The target is a heavy metal-associated domain protein from Prevotellaceae, and the sequence used here may be a single domain of it: MKKMVLALAALLCMGAANAKTVKTTFEVNGNCENMCKPTIEKAAQRVPGVVSAKWNVKTHQLSLVYNDTQTSPEKVQKAIAAKGYDAGKVRATDAAYNSLHKCCQYKRK

Its binding site spans β-strands and the neighboring helices and loops. The binder is a nanobody, which starts as: QLQLVESGGGLVQAGGSMRLSCAASRNIDDYYLGWHRQAPGKQRELVAKIFDDIPGYADSVKGRFTISRDNTKNTVYLQMNSLKVEDTAVYYCAAVNREDMILYWGQGTQVTVSS

Computed backbone of the complex, before any changes:
């Protein structure tokens, strides 16, 4: 009988969880407005749970609005890296990076 | 500053259809637009989004829901087909300004799907 009461109290506490639409920023390497920016932003925007993404070519910062129960910055960084751009701590494969147009091939660390 | 007003919610039988509308108080050309929902006791989730006329959907609604917009009317729509009881929620319109990334919410509209 006491085990059931404790389980019911736990279920009631779970019902108070709040939706989390949050903002974050992280670095994405890239060097141009015309080609890098649309590619980076589209890669992020296609991730389910991403509300919006804006990349600044001068600061190399991606501003991300996302639902943190549906996705994470790490999943977004992996999606961007799959297009050849190093994002956060996620390094693009050499194959993906080398597939970028030469004008987009920034100097990697 | 941007106001969003949802309409079109109500009661519907499972398998039915419903269209939600979201009227914006100003031009929406430069906004990321989306529909979110929150079922009782659950977290709010993004179910549909549109930017640059490219839509995106949560897996739970793919093939059943369609987001669209009419910029001449400053309105975004959610067509919901093949509705299920688990689609029961308050549906919120949301917009993010591309310039400053500020997020705006509507008041929500209730959708109830009966079996």
């Amino acid at each position: 009988m006491k085990k059931m009461v404790l389980a019911l109290a736990a279920l009631l506490c779970m019902g108070a969880a709040n939706a989390k639409t949050v903002k974050t920023t992280f670095e994405v390497n890239g060097n141009c407005e015309n080609m890098c920016k649309p590619t980076i932003e589209k890669a992020a925007q296609r991730v389910p749970g991403v509300v919006s993404a804006k990349w600044n070519v001068k600061t190399h910062q991606l501003s991300l609005v996302y639902n943190d129960t549906q996705t994470s910055p790490e999943k977004v960084q992996k999606a961007i890296a799959a297009k050849g751009y190093d994002a956060g701590k996620v390094r693009a494969t050499d194959a993906a990076y080398n597939s970028l147009h030469k004008c987009c091939q920034y100097k990697r660390k | 500053q941007l106001q969003l007003v949802e309409s079109g919610g109500g009661l519907v039988q499972a398998g039915g259809s419903m269209r939600l509308s979201c009227a914006a108080s100003r031009n929406i050309d430069d906004y990321y637009l989306g529909w979110h929902r929150q079922a009782p006791g659950k977290q709010r989730e993004l179910v549909a989004k549109i930017f640059d006329d490219i839509p995106g959907y949560a897996d739970s609604v793919k093939g059943r829901f369609t987001i669209s917009r009419d910029n001449t009317k400053n309105t975004v729509y959610l067509q919901m087909n093949s509705l299920k009881v688990e689609d029961t929620a308050v549906y919120y319109c949301a917009a993010v300004n591309r310039e400053d990334m500020i997020l705006y919410w509507g008041q929500g509209t209730q959708v109830t799907v009966s079996s």

All structures and outcomes here are computed, so every statement about binding is a prediction, not a measurement. Numbering runs sequentially along each chain and follows no antibody scheme. Residues belong to the binder unless identified as the target's.

In the starting model, K49 in CDR2 hydrogen-bonds to the backbone of target Q45, V47 and V50. In CDR3, M101 lies across target S52, A53, K54 and S63, while framework L46 rests on target G49 and V51.

Trial 1 combines G56Y in CDR2 with I102F in CDR3. G56 has no stable target contact, and I102 only grazes target K23. Per the model, the pair probably impairs recognition severely. The variant cannot be placed reliably on the target, so its contacts do not reveal which larger side chain is responsible.

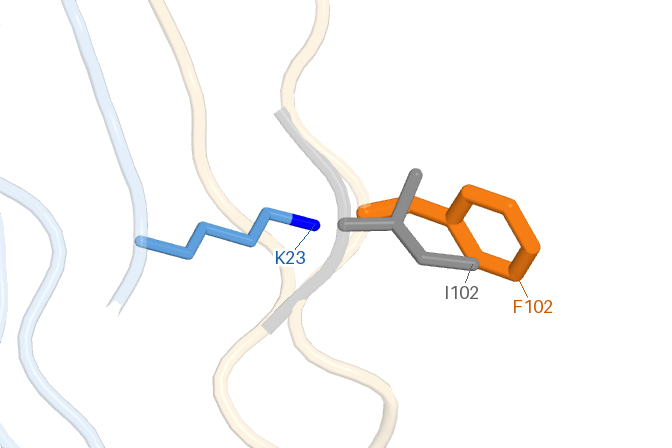
I102F is shown near target K23 with the variant laid onto the earlier pose, the old side chain in gray, the new in orange and the target in blue. Each close-up shows one of several predicted models, with close polar atoms joined by dashes; some don't hold up in repeat predictions, and the text doesn't count them.

Trial 2 makes F51I in CDR2 and N97D in CDR3. F51 brushes target Q45, and N97 has no lasting target partner. Predicted binding strength is higher than for the starting design, and this becomes the best design so far. I51 packs against target Q45, while D97 remains out of contact. The backbone hydrogen bond to target K23 passes from M101 to D100, and Y32 loses its contacts with target Q45 and A53. The smaller, branched isoleucine may fit better, although its effect cannot be separated from that of N97D.

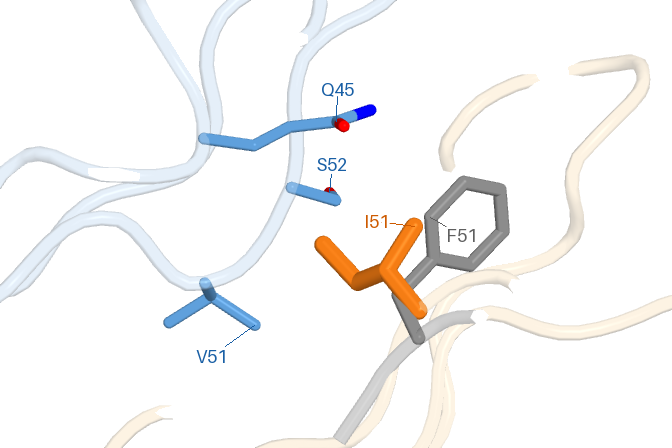
F51I is shown with target Q45, V51 and S52.

Trial 3 introduces D52G in CDR2 and E99D in CDR3. D52 makes no regular target contact, whereas the E99 backbone hydrogen-bonds to target K54. The prediction is greatly reduced binding, and both are discarded. G52 gains no contact, and D99 scarcely reaches target K54. The lost bond, or extra loop flexibility from glycine, may account for this.

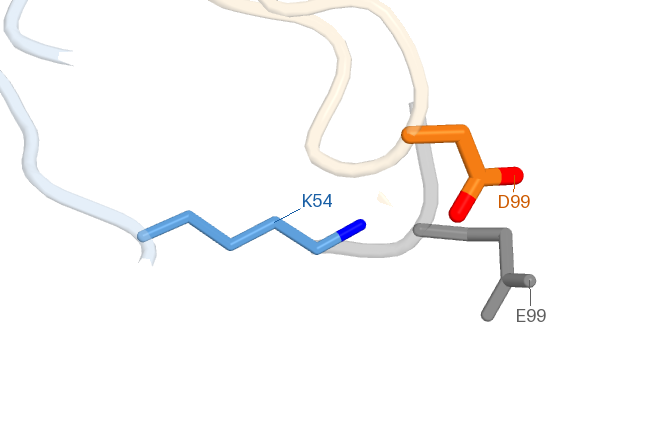
E99D is shown with target K54.

Trial 4 tests Y31F, removing a hydroxyl from a CDR1 residue with no consistent target contact. The computed result is weaker binding, so Y31 stays. F31 does not engage the target either, and the contacts leave the loss unexplained.

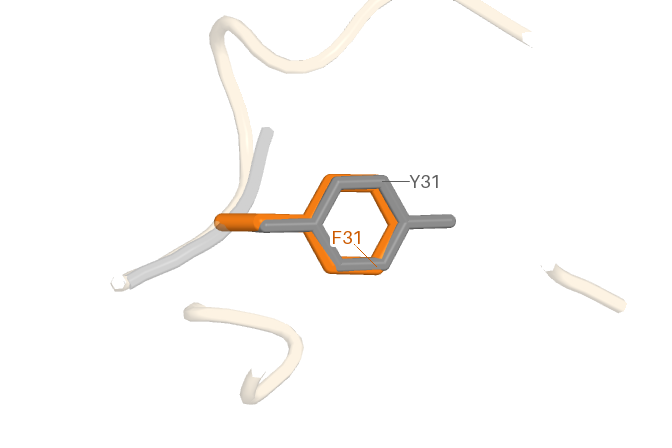
Y31F is shown with the old binder laid onto the new pose and no target residue nearby.

Trial 5 makes Y32N in CDR1, where tyrosine rests against target S52. Predicted binding remains about the same, and the mutation is not kept. N32 hydrogen-bonds to target S52, while R98 loses its backbone bond to target K54. The gains and losses may roughly cancel.

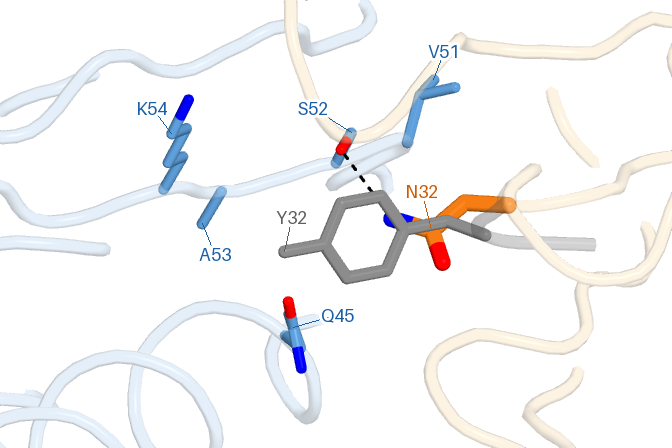
Y32N is shown with target Q45 and V51 through K54.

Trial 6 pairs G56Y with E99D, changing a glycine without target contacts and the glutamate whose backbone bonds to target K54. In the model, the pair appears to impair binding and is dropped. Y56 lies against target Q45 and R46, and K49 adds packing on target V51, but D99 only skims target K54 and V96 leaves target V65. As in trial 3, losing the backbone bond at position 99 is a plausible cost.

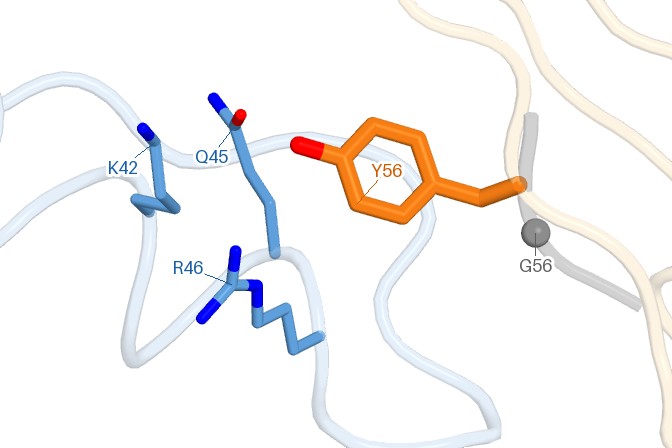
G56Y is shown with target K42, Q45 and R46.

Trial 7 combines K49D with V96K. K49 bonds to the backbone of target Q45, V47 and V50, and V96 in CDR3 touches target V65. Per the model, this probably impairs recognition, so neither is retained. The nanobody takes a different pose, with D49 hydrogen-bonding to target T93, D94 and A95 despite the like charge of target D94, which K96 just reaches. Aspartate cannot donate hydrogen bonds to backbone carbonyls as lysine does, which may explain the move.

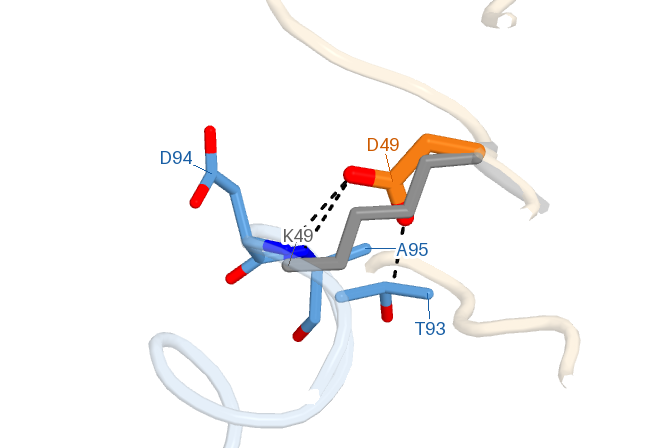
K49D is shown with target T93, D94 and A95, the old binder laid onto the new pose.

Trial 8 makes I51P and A58Y in CDR2. I51 sits against target Q45, and A58 lightly touches target Q70. Predicted binding strength is far lower than for the best design so far, which stands. P51 keeps only marginal contact with target Q45, and Y58 still only grazes target Q70. Proline may both sacrifice packing and strain the backbone.

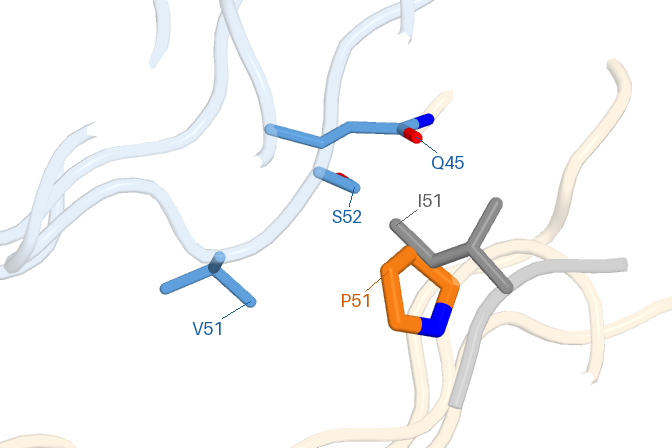
I51P is shown with target Q45, V51 and S52.

Trial 9 introduces Y32I and K49Q, replacing the ring on target S52 and the lysine bonded to the target backbone. The prediction is sharply reduced binding, and the pair is set aside. No dependable pose emerges. Losing lysine's charged hydrogen-bond donor is one possible cause, but Y32I may also contribute.

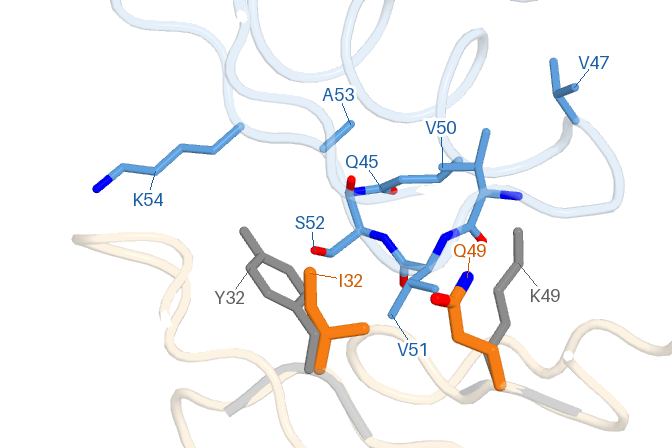
K49Q and Y32I are laid onto the earlier pose near target Q45, V47, V50 and S52.

Trial 10 tests Y32K alone, again replacing the ring on target S52. Computed binding is much weaker, so tyrosine stays. K32 packs against target S52 and hydrogen-bonds to it, to target Q45 and to the backbone of target A53. E99 gains a salt bridge to target K54, while R98 loses its backbone bond to that residue. These contacts do not readily explain so large a loss, though partly burying a positive charge near target K54 could be costly.

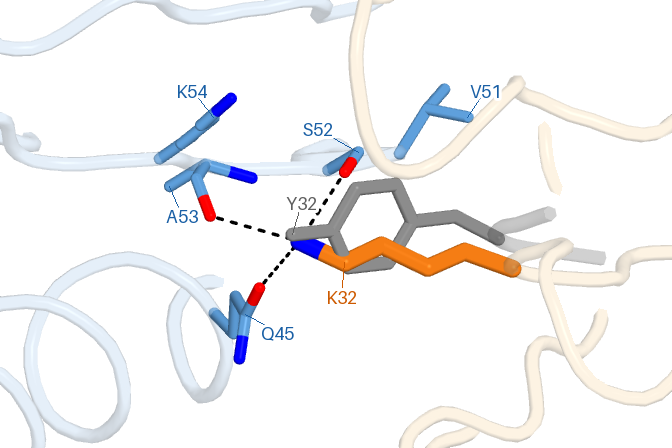
Y32K is shown with target Q45 and V51 through K54.

Trial 11 pairs I51S with R98Y. I51 packs against target Q45, and the backbone of R98 in CDR3 bonds to target K54. Predicted binding deteriorates greatly, and neither is kept. Y98 preserves the backbone bond and Y32 gains one to target A53, but S51 hardly touches target Q45 and framework W105 leaves target T21. Reduced packing or the loss of arginine's charge may be responsible.

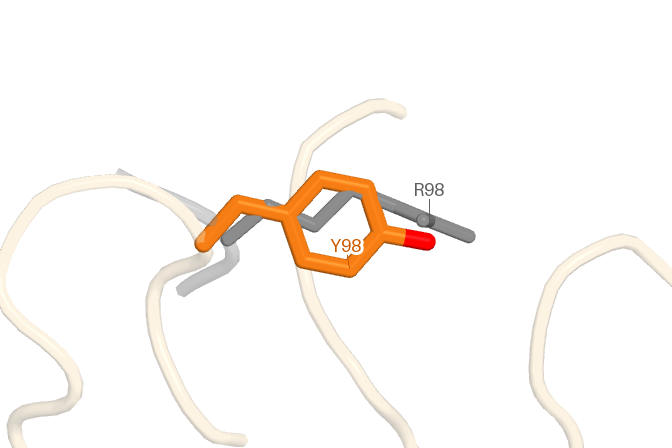
R98Y is shown with no target residue close enough to draw.

Trial 12 combines Y32I with the reversion I51F, at positions touching target S52 and Q45, respectively. In the model, the pair appears to impair binding severely and is rejected. There is no trustworthy pose to inspect. Because the starting design accommodates F51, suspicion falls on Y32I, shared with trial 9, though it has not been isolated.

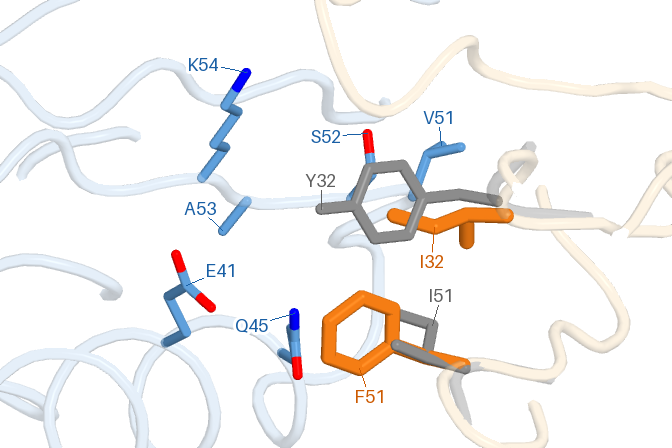
Y32I and I51F are laid onto the earlier pose near target E41, Q45, V51 and S52.

Trial 13 makes I51Q, substituting an amide for the hydrocarbon against target Q45. Per the model, this probably leaves recognition about intact, and I51 is retained. The pose differs, however, and Q51 has no persistent target contact, so the similar outcome does not mean that glutamine does isoleucine's job.

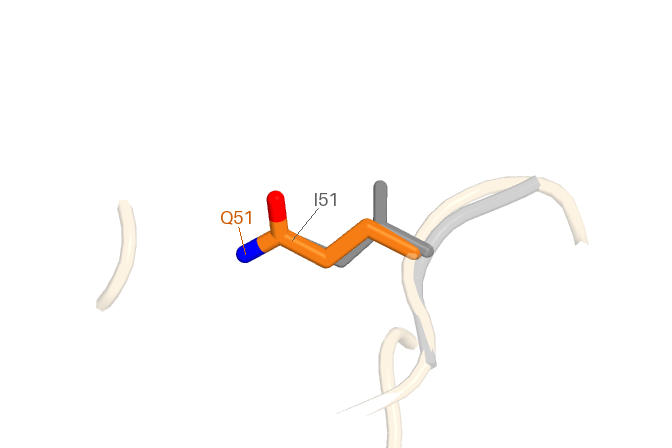
I51Q is shown with the old binder laid onto the new pose and no target residue nearby.

Trial 14 introduces I51D and D100T. I51 contacts target Q45, and the backbone of D100 in CDR3 bonds to target K23. Predicted binding strength falls far below that of the best design so far, and both are dropped. The pose is too uncertain to assign contacts. A charge at a packing position or an altered CDR3 shape could each be at fault.

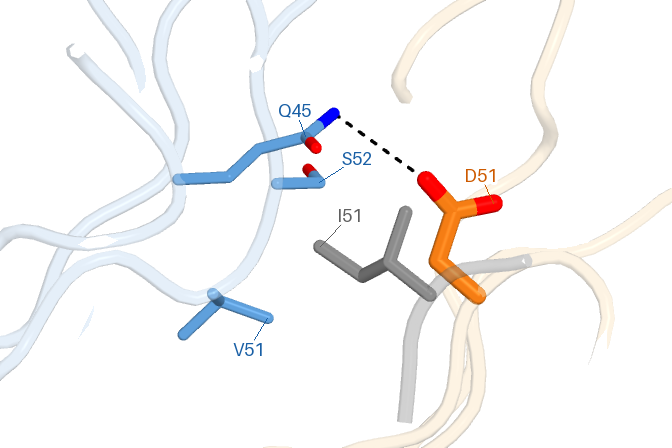
I51D is shown with target Q45, V51 and S52.

Trial 15 pairs Y32D with L103F. Y32 rests on target S52, and L103 in CDR3 on target T21. The prediction is reduced binding, so the pair is not adopted. Both contacts survive, and D32 adds a hydrogen bond to target S52. The pose shifts, bringing I51 onto target V51 and R98 into a salt bridge with target E41, while W105 loses target T21. The bulkier F103 may crowd W105 away.

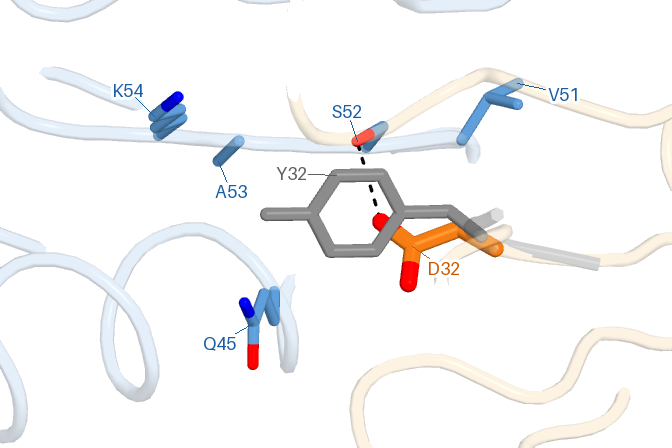
Y32D is shown with target Q45 and V51 through K54.

Trial 16 combines Y32D with G56Y, replacing the tyrosine on target S52 and a glycine that lacks a target partner. Computed binding is tighter, making this the best design so far. D32 packs against and hydrogen-bonds to target S52, while Y56 covers target Q45 and R46. A carboxylate suits the serine hydroxyl, and a flat ring can lie along long polar side chains. Either mutation or both may supply the gain, and their earlier losses may reflect the mutations that accompanied them.

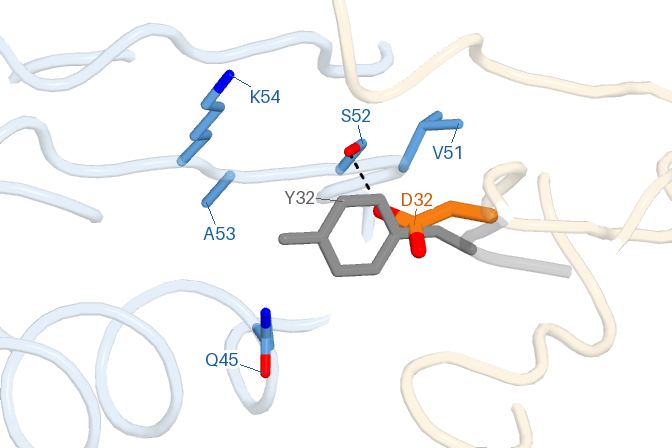
Y32D is shown beside target S52, with target Q45, V51, A53 and K54.

Trial 17 makes M101S and L103W. M101 spans target S52, A53, K54 and S63, and L103 meets target T21. Predicted binding deteriorates sharply, and both are discarded. The model settles on no reliable pose. Serine is probably too short to replace methionine's broad packing, and tryptophan may be too large for its position.

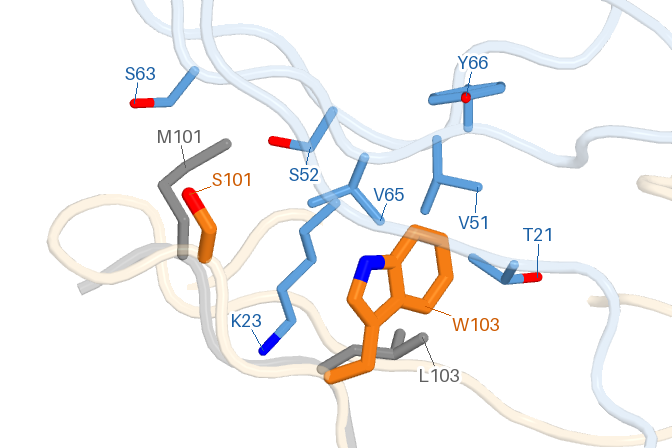
M101S and L103W are laid onto the earlier pose near target T21, K23, S52 and S63.

Trial 18 introduces K49R and L103R. K49 now bonds to the backbone of target Q45 and V50, and L103 still touches target T21. In the model, the pair appears to impair binding severely and is not kept. No credible pose is found. Arginine's wide head may not fit where lysine's compact amine does, or its size and charge may be unsuitable at position 103.

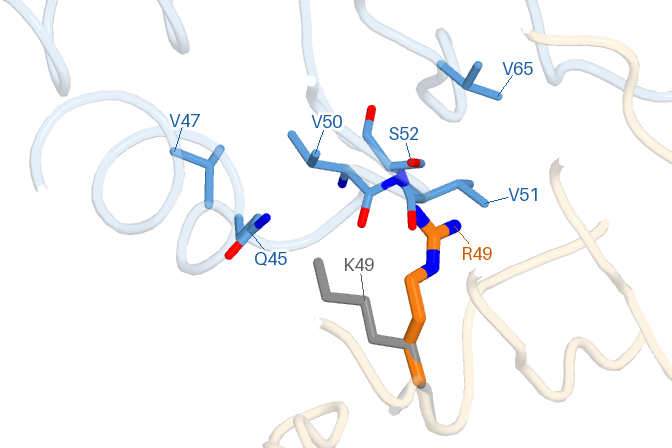
K49R is laid onto the earlier pose near target Q45, V47 and V50.

Trial 19 tests Y31F in the design that now carries D32 and Y56. Y31 still has no stable target contact. Per the model, the mutation probably enhances recognition, and it is kept. F31 also stays off the target, but K49 regains its bond to the backbone of target V47, while Y56 loses its packing on target Q45. Since this mutation weakens predicted binding in trial 4, its effect is probably indirect and dependent on context, perhaps on the neighboring D32.

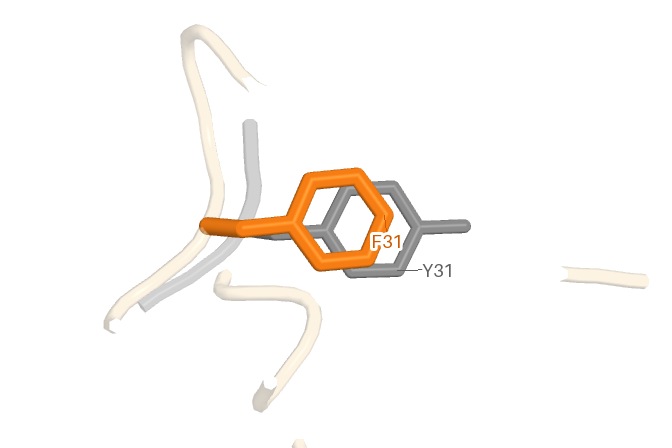
Y31F is shown with no target residue close enough to draw.

The best design overall carries Y31F, Y32D, F51I, G56Y and N97D. It is predicted to bind far better than the starting design, and its interface is modeled with confidence. Its sequence is: QLQLVESGGGLVQAGGSMRLSCAASRNIDDFDLGWHRQAPGKQRELVAKIIDDIPYYADSVKGRFTISRDNTKNTVYLQMNSLKVEDTAVYYCAAVDREDMILYWGQGTQVTVSS

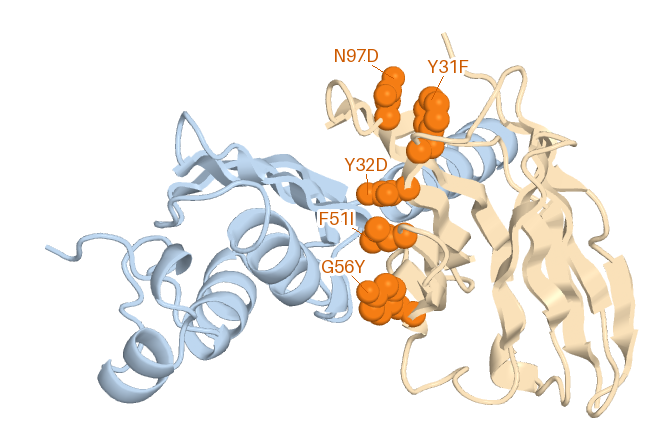
The final complex is shown with the target in pale blue, the binder in pale orange and the side chains that differ from the start as orange spheres.

For this target, the predictions favor a lysine at position 49 to hydrogen-bond with the backbone of target Q45, V47 and V50. They also favor hydrophobic packing across the strands, with M101 over target S52 through K54 and S63, V96 on target S52 and V65, L46 on target V51, and L103 and W105 on target T21. The CDR3 backbone from R98 to D100 supplies hydrogen bonds to target K54 and K23, and R98 adds a salt bridge to target E41. The favored combination also places a short polar side chain, aspartate, at position 32 beside target S52, isoleucine at 51 against target Q45, and tyrosine at 56 against target R46. In that setting, phenylalanine is preferred at 31.

The predictions disfavor lysine at 32, despite its added hydrogen bonds. On the less certain evidence of paired mutations, they also argue against replacing K49, shortening E99 or M101, enlarging L103, placing isoleucine at 32, or using proline, serine or aspartate at 51.